The target is a DUF2949 domain-containing protein from Cyanophyceae.

Target sequence: MELMMNHPLVCFLSEDLALPHESIALAVQHSEQTPSLLPMILWQYGLVSLAQLEQIFDWLEHRHVSPVQNQPEYEYEQAA

Starting antibody Fv, with each chain numbered sequentially: VH: EVQLVESGGGLVQPGGSLRLSCAASGFTFSASNMHWVRQAPGKGLEWVGWIGVSRGRTDYADSVKGRFTISADTSKNTAYLQMNSLRAEDTAVYYCAREAAPNLYWGQGTLVTVSS VL: DIQMTQSPSSLSASVGDRVTITCRASQDIGFGLAWYQQKPGKAPKLLIYSADLLHSGVPSRFSGSGSGTDFTLTISSLQPEDFATYYCQQYVDTALTFGQGTKVEIK

Folding the sequences together gives this model.
């Protein structure tokens, strides 16, 4: 729990997206220390909007210059 | 802390134009998703459109598409709603709102009256 | 577009009554639903997000339930300050949509 709360993604959620601390805590709890699960947990529990889910994936792509940054936008909308 | 202040409402004739402003503070505007929602007198809430400020992506309700344009100026932390070819049915209180996941935070609203 | 249908459109109730308002989505929206309260001349205020999570500072007499297509807002014991119009809203599409509203009036 404490290590996850310092994760760069959690900081982005709280500082840039301004997610409620309660929503972040709930998602972190369900992720069981696995930060890569956070976006889909947040989405599945209705803790983010579709626009915010798109921002989360954009953030992940730009932080690490990932191959997924070439995915068509409609694909991550479908994952919602 | 978070504040959204709409301005620019007023009386305008059909076919006229008006520009609304939404001055924002207390959050990271450049990463925000900003919405315009309107409410005609005695009626419910109607989504008008949105802008994802970081990428400038916009979308609009069919009822206003082609007539209304949403923009943002990150240097002023301000979103805008440019309304052209106004009609009587556009008479409403116009709210700006930001996503604060998953909810909207709303401004106080500004009244637009379209009347001869 | 995802259409949201609220029921009833209005109701009359007394202080202390249990009030139930329903909202149906035209397609499965999971838990992506918020409830707002609006008083005349004021902007809407958030009550519930994620279908059943109470927003900070909202009295515990408000509760939400449901998932998928059918959702309920309940006020367990109506107070004088709860006479208002209530809206549901989905946020699983970027084109947000609202229910038509439910006006709760003094009997």
């Amino acid at each position: 729990m404490e290590l996850m709360m310092n994760h760069p993604l959690v900081c982005f959620l709280s500082e840039d997206l301004a997610l409620p601390h309660e929503s972040i805590a709930l998602a972190v709890q369900h992720s069981e220390q696995t930060p890569s699960l956070l976006p889909m947990i947040l989405w599945q529990y209705g803790l983010v909007s579709l626009a915010q889910l798109e921002q989360i994936f954009d953030w992940l792509e730009h932080r690490h210059v990932s191959p997924v940054q070439n995915q068509p936008e409609y694909e991550y909308e479908q994952a919602a | 802390e978070v504040q959204l202040v709409e301005s620019g409402g007023g009386l305008v004739q059909p076919g006229g134009s008006l520009r609304l402003s939404c001055a924002a503070s207390g959050f990271t505007f450049s990463a925000s998703n900003m919405h315009w929602v309107r409410q005609a007198p005695g009626k419910g809430l109607e989504w008008v459109g949105w802008i994802g400020v970081s990428r400038g992506r916009t979308d609009y309700a069919d009822s206003v598409k082609g007539r209304f344009t949403i923009s943002a100026d990150t240097s002023k932390n301000t979103a805008y709603l440019q309304m052209n070819s106004l009609r009587a049915e556009d008479t409403a209180v116009y709210y700006c709102a930001r996503e604060a996941a998953p909810n909207l935070y709303w401004g106080q609203g500004t009244l637009v009256t379209v009347s001869s | 577009d995802i259409q949201m249908t609220q029921s009833p459109s209005s109701l009359s109730a007394s202080v202390g009554d249990r009030v139930t308002i329903t909202c149906r989505a035209s397609q499965d929206i999971g838990f992506g639903l918020a409830w707002y309260q609006q008083k005349p001349g004021k902007a809407p205020k958030l009550l519930i997000y994620s279908a059943d999570l109470l927003h900070s500072g909202v009295p515990s007499r408000f509760s939400g339930s449901g998932s998928g297509t059918d959702f309920t807002l309940t006020i367990s014991s109506l107070q004088p300050e709860d006479f208002a119009t209530y809206y549901c809203q989905q946020y699983v599409d970027t084109a947000l949509t609202f229910g038509q509203g439910t006006k709760v009036e003094i009997k």

All structures and binding effects described here were inferred by computation, not observed in experiments.

## Design 1

Heavy A31Y and A101S with light F31L and T94H improved predicted binding. Heavy Tyr31 kept the backbone hydrogen bond to target Gln55, and its ring added packing on target Phe12 and Asp16. Heavy Ser101 settled against target Pro20, while light Leu31 replaced phenylalanine against target Tyr45. Light His94 still lay on target Leu50 and Ala51 but also hydrogen-bonded to Glu54, a natural partner for its ring NH. Any of these gains may have helped, and this design became the template.

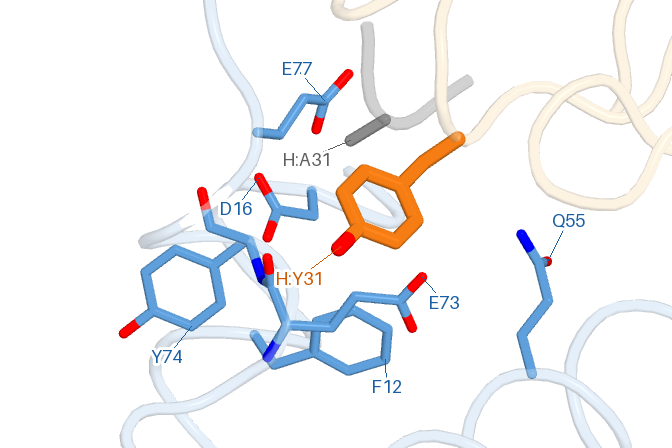
Heavy A31Y near target Phe12, Asp16 and Gln55, with the old side chain gray, the new one orange and target residues blue. These views use one predicted model apiece and draw its polar contacts as dashes; the discussion ignores those that don't recur across predictions.

## Design 2

Heavy E99A with light L31I, V92F and H94T was computed to be strongly unfavorable. No reliable pose emerged, so the new contacts were unknown. The mutations removed the side chains through which heavy Glu99 hydrogen-bonded to target Ser49 and light His94 to target Glu54, a plausible cost.

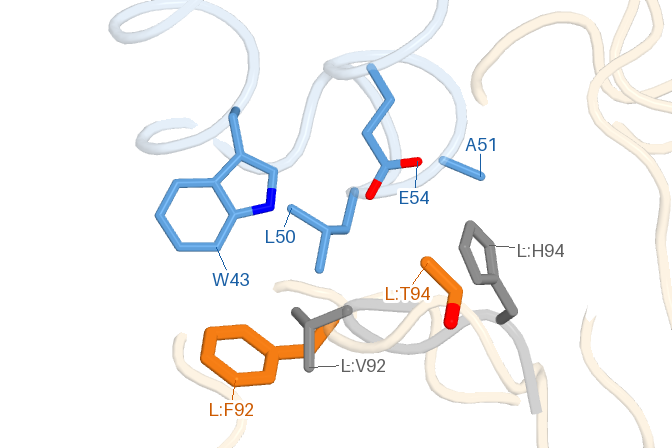
Light H94T and V92F beside target Trp43, Leu50, Ala51 and Glu54.

## Design 3

With heavy Y31H, N33V and E99D plus light V92F, predicted binding was reduced. Heavy His31 retained only target Phe12. Heavy Val33 traded asparagine's hydrogen bond to target Gln55 for broader packing, heavy Asp99 still bonded to target Ser49, and light Phe92 stayed on target Trp43. New polar contacts formed elsewhere, but heavy Ser101 and Pro102 lost their packing on target Pro20, Leu47 and Val48. That loosening of CDR-H3 may have outweighed the gains.

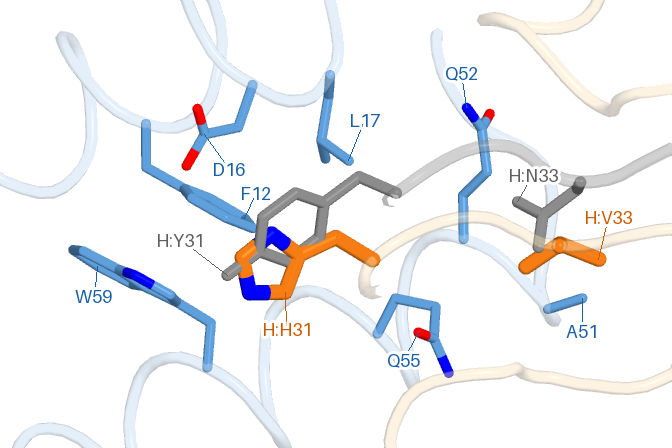
Heavy Y31H and N33V with target Phe12, Asp16, Ala51, Gln52 and Gln55.

## Design 4

Combining heavy Y31I and S101A with light L31F and H94T reduced predicted binding. All but Y31I restored starting residues. Heavy Ile31 held target Asp16 and Gln55 but missed Phe12, while heavy Ala101 and light Phe31 still packed on the target. Light Thr94, shorter than histidine, made no hydrogen bond to target Glu54, which may explain part of the decline.

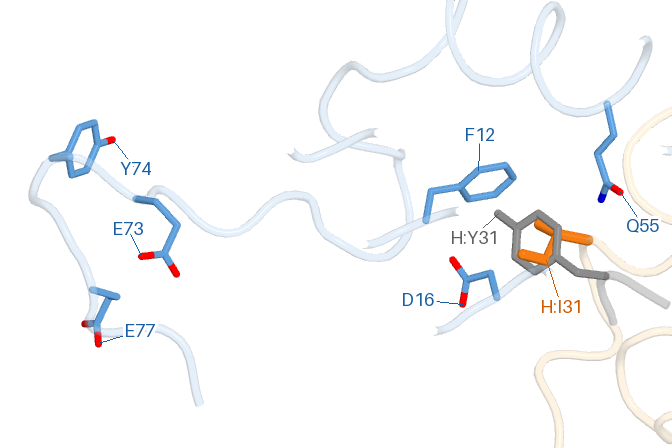
Heavy Y31I facing target Phe12, Asp16 and Gln55.

## Design 5

Heavy S101G with light L31T, G32R and Y49H was computed to be unfavorable. Heavy Gly101 gave up packing on target Pro20 for backbone hydrogen bonds with Leu17 and Gln52. Light Thr31 and Arg32 bonded to the target backbone at Tyr45 and Trp43, respectively, and light His49 remained marginal. Meanwhile, heavy Pro102 left target Val48 and Ser49, and light Ser50 stopped packing on target Gly46. The bulky arginine may have displaced its neighbors.

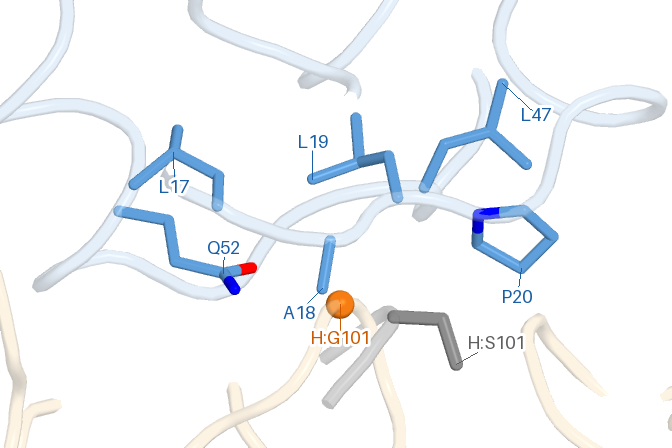
Heavy S101G among target Leu17, Pro20 and Gln52.

## Design 6

Predicted binding was greatly reduced by heavy Y31S and E99A with light L31N. The antibody could not be placed with confidence. Smaller or more polar residues replaced side chains that had packed on target Phe12 and Tyr45. As in design 2, heavy position 99 also lost the carboxylate that accepted a hydrogen bond from target Ser49, making E99A a shared suspect.

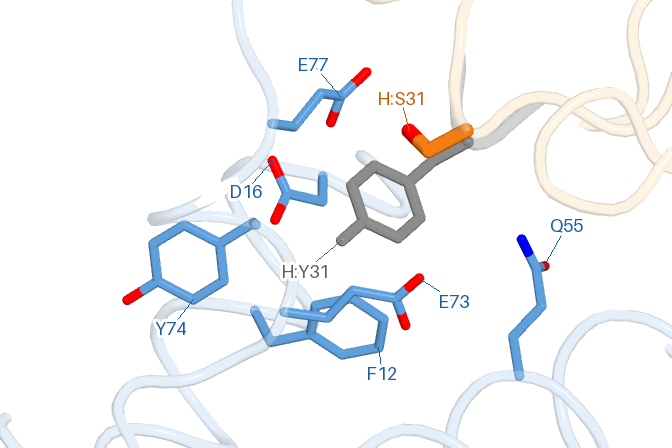
Heavy Y31S, laid onto the template's pose, near target Phe12, Asp16 and Gln55.

## Design 7

Heavy S54R, E99D and S101K, together with light L31I, reduced predicted binding. The antibody adopted a different pose. Heavy Asp99 lay against target Pro20 instead of bonding to Ser49, heavy Lys101 contacted target Pro20 and Ser23, and heavy Arg54 only grazed the target. Light Ile31 packed on target Tyr45 and Gly46. A long lysine may have been hard to accommodate where serine had fitted.

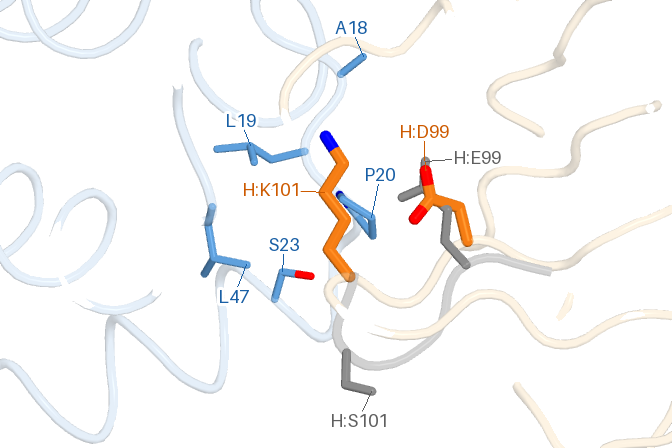
Heavy S101K and E99D near target Pro20 and Ser23, with the template laid onto the new pose.

## Design 8

The set of heavy Y31F, R55F and R98K with light L53V was computed to be highly unfavorable. Heavy Phe55 still packed on target Asp58, but a neutral ring could not replace arginine's salt bridge. Heavy Phe31 lost target Phe12, and heavy Lys98 and light Val53 lost contacts that had already been faint. The missing charge pair was the clearest candidate cause, though it was not tested alone.

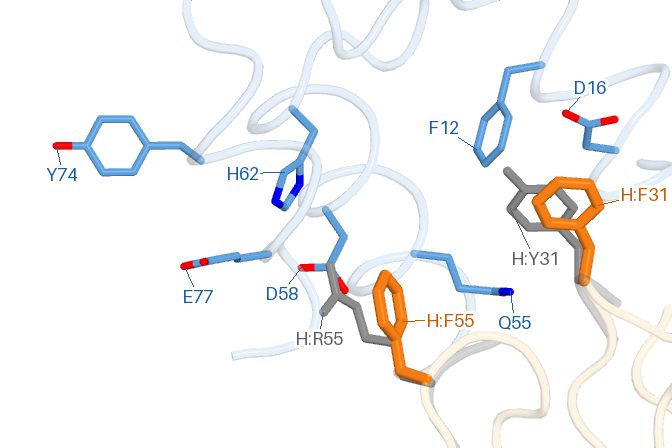
Heavy Y31F and R55F with target Phe12, Asp16, Gln55 and Asp58.

## Design 9

Light L31A, S50E, L53R and V92L sharply reduced predicted binding. No dependable complex was modelled. In the template, the small light Ser50 had hydrogen-bonded to the backbone of target Tyr45 and Gly46. Glutamate would bring bulk and negative charge close to backbone carbonyls, a possible source of strain.

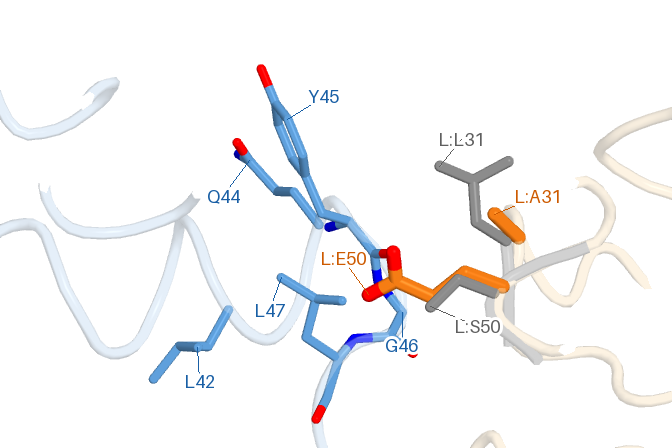
Light S50E and L31A, laid onto the template's pose, beside target Tyr45 and Gly46.

## Design 10

For heavy Y31S, G52R and S101A with light L31N, predicted binding was reduced. Heavy Arg52 added a salt bridge to target Asp58 where glycine had made no lasting contact, and heavy Ala101 stayed on target Pro20. However, heavy Ser31 missed target Phe12, and light Asn31 only brushed target Tyr45. Because Y31S and L31N allowed a pose here, suspicion for design 6 fell further on E99A.

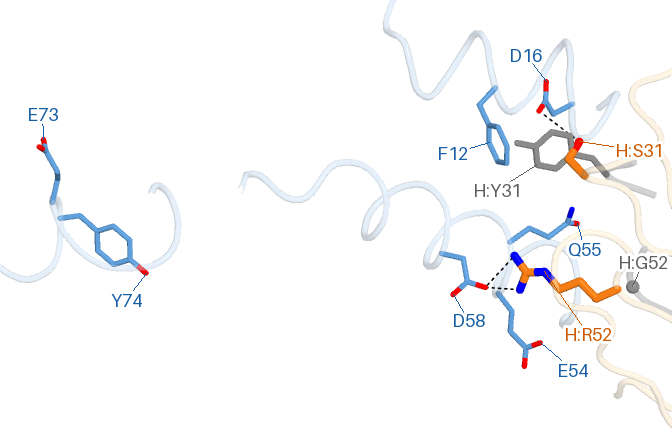
Heavy Y31S and G52R near target Phe12, Asp16, Gln55 and Asp58.

## Design 11

Heavy S101A and P102A with light Y91R and H94T were computed to be very unfavorable. The pose was too uncertain to read. Light Tyr91 had packed on target Gly46, Val48 and Ser49 and hydrogen-bonded to the backbone of Gly46 and Leu50, while heavy Pro102 had covered the same target loop. Since S101A and H94T had allowed a pose in design 4, losing one or both rings was the likelier problem.

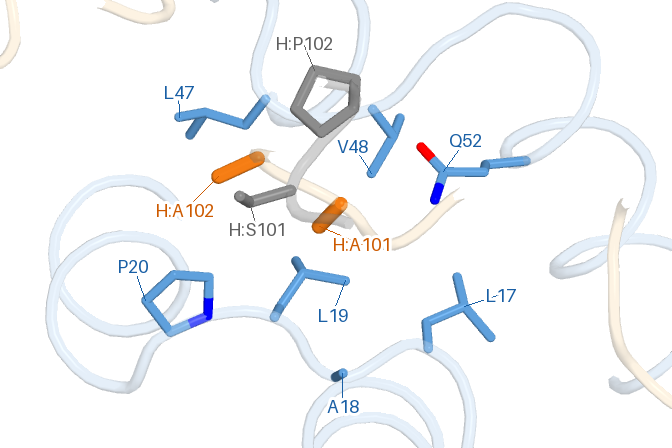
Heavy S101A and P102A with target Pro20, Leu47 and Val48.

## Design 12

Predicted binding was much reduced with heavy Y31A and N33D plus light L31Y. No trustworthy arrangement was found. Alanine at heavy 31 had been accommodated in the starting antibody, which pointed toward the other mutations. Heavy N33D may have buried a negative charge against target Ala51 and Gln55.

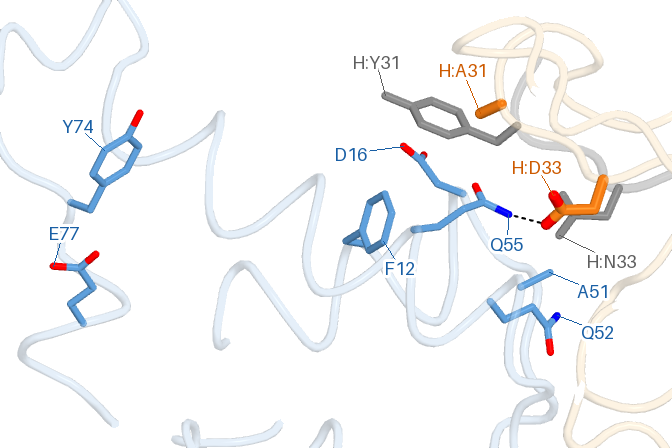
Heavy Y31A and N33D near target Phe12, Ala51 and Gln55.

## Design 13

Light L31Y, Y49F and S50G left predicted binding essentially unchanged, and the template was kept. Light Gly50 lost serine's hydrogen bonds to target Tyr45 and Gly46, light Tyr31 only skimmed that region, and light Phe49 remained peripheral. These contacts therefore seemed dispensable. The tolerance of L31Y also strengthened the case against heavy N33D in design 12.

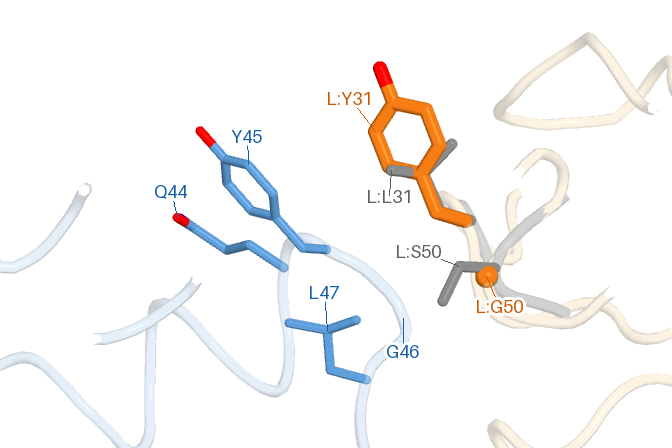
Light S50G and L31Y beside target Gln44, Tyr45 and Gly46.

## Design 14

Heavy Y31R and N33A with light L31F and L53D greatly reduced predicted binding. The modelling settled on no convincing pose. Heavy Ala33 could not supply asparagine's hydrogen bond to target Gln55 and offered little packing in exchange. The new charges at heavy 31 and light 53 may also have contributed.

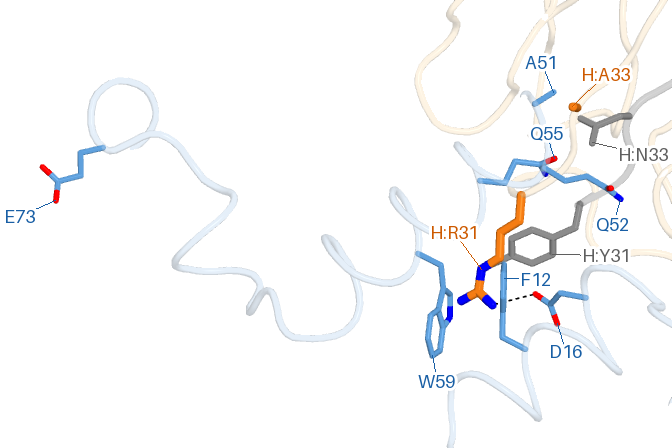
Heavy Y31R and N33A with target Phe12, Asp16, Ala51 and Gln55.

## Design 15

The combination of heavy N33L, R57I and S101G was computed to be favorable, and it became the template. Heavy Leu33 exchanged the hydrogen bond to target Gln55 for packing across Ala51, Gln52 and Gln55. Heavy Gly101 again formed backbone hydrogen bonds with target Leu17 and Gln52, plausibly because glycine let the loop approach closely. Heavy Glu99 gained packing on target Gln52, and heavy Pro102 shifted from target Leu47 to Pro20.

The improvement came even though heavy Ile57 gave up arginine's salt bridge to target Glu54 and heavy Tyr31 left target Phe12 and Asp16. Similar contacts at heavy 33 and 101 had appeared in unfavorable designs 3 and 5, so no single mutation could be credited.

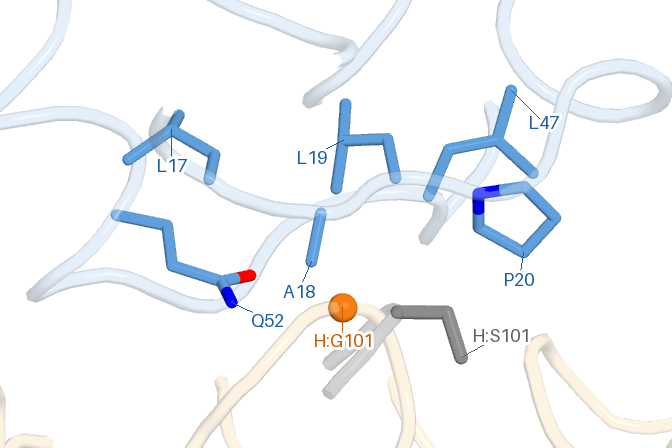
Heavy S101G alongside target Leu17, Pro20 and Gln52.

## Design 16

With light L31S, G32L and Y91V, predicted binding was severely reduced. Light Val91 made only glancing contact with target Ser49 and Leu50, losing tyrosine's packing and hydrogen bonds. Light Leu32 packed on target Gly46, but light Ser31 lost contact, and light Tyr49 and Ser50 lost hydrogen bonds. Heavy-chain gains did not compensate. Together with design 11, this suggested that light Tyr91 was an anchor.

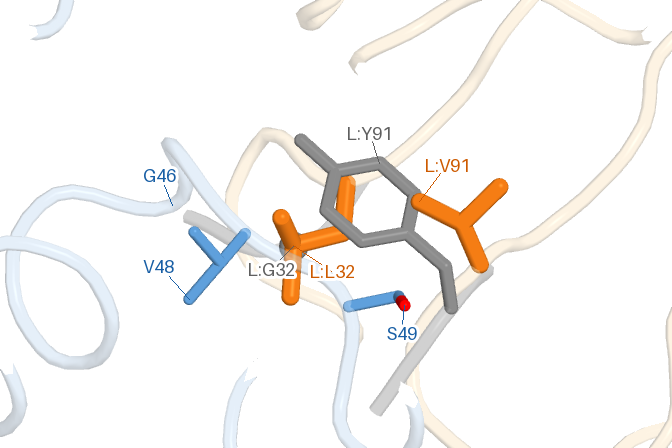
Light Y91V and G32L against target Gly46, Val48 and Ser49.

## The overall result

Design 15 was the best, carrying heavy A31Y, N33L, R57I and A101G with light F31L and T94H. Its predicted binding was greatly improved over the start, with moderate confidence in the interface.

Final sequence: VH: EVQLVESGGGLVQPGGSLRLSCAASGFTFSYSLMHWVRQAPGKGLEWVGWIGVSRGITDYADSVKGRFTISADTSKNTAYLQMNSLRAEDTAVYYCAREAGPNLYWGQGTLVTVSS VL: DIQMTQSPSSLSASVGDRVTITCRASQDIGLGLAWYQQKPGKAPKLLIYSADLLHSGVPSRFSGSGSGTDFTLTISSLQPEDFATYYCQQYVDHALTFGQGTKVEIK

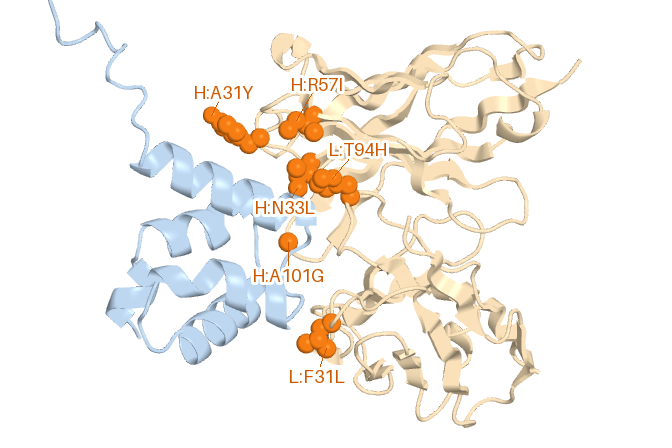
The whole final complex, with the target pale blue, the antibody pale orange and side chains that differ from the start as orange spheres.

The predictions favored a grip on the target's Gly46–Ser49 loop and the helix after it, although every mutation was tested alongside others. At the loop, they favored tyrosine at light 91 and glutamate at heavy 99 to accept a hydrogen bond from target Ser49. Along the helix, they favored leucine at heavy 33 over target Ala51, Gln52 and Gln55, histidine at light 94 for target Glu54, and arginine at heavy 55 for target Asp58. Glycine at heavy 101 and proline at heavy 102 suited the neighboring target stretch from Leu17 to Pro20.

The best designs also kept tyrosine at heavy 31, though its ring contacts appeared optional, as did the heavy Arg57 salt bridge and the light Ser50 hydrogen bonds. The predictions argued against alanine at heavy 99, alanine or aspartate at heavy 33, losing the charge at heavy 55, replacing light Tyr91, and crowding target Gly46 with large side chains at light 32 or 50.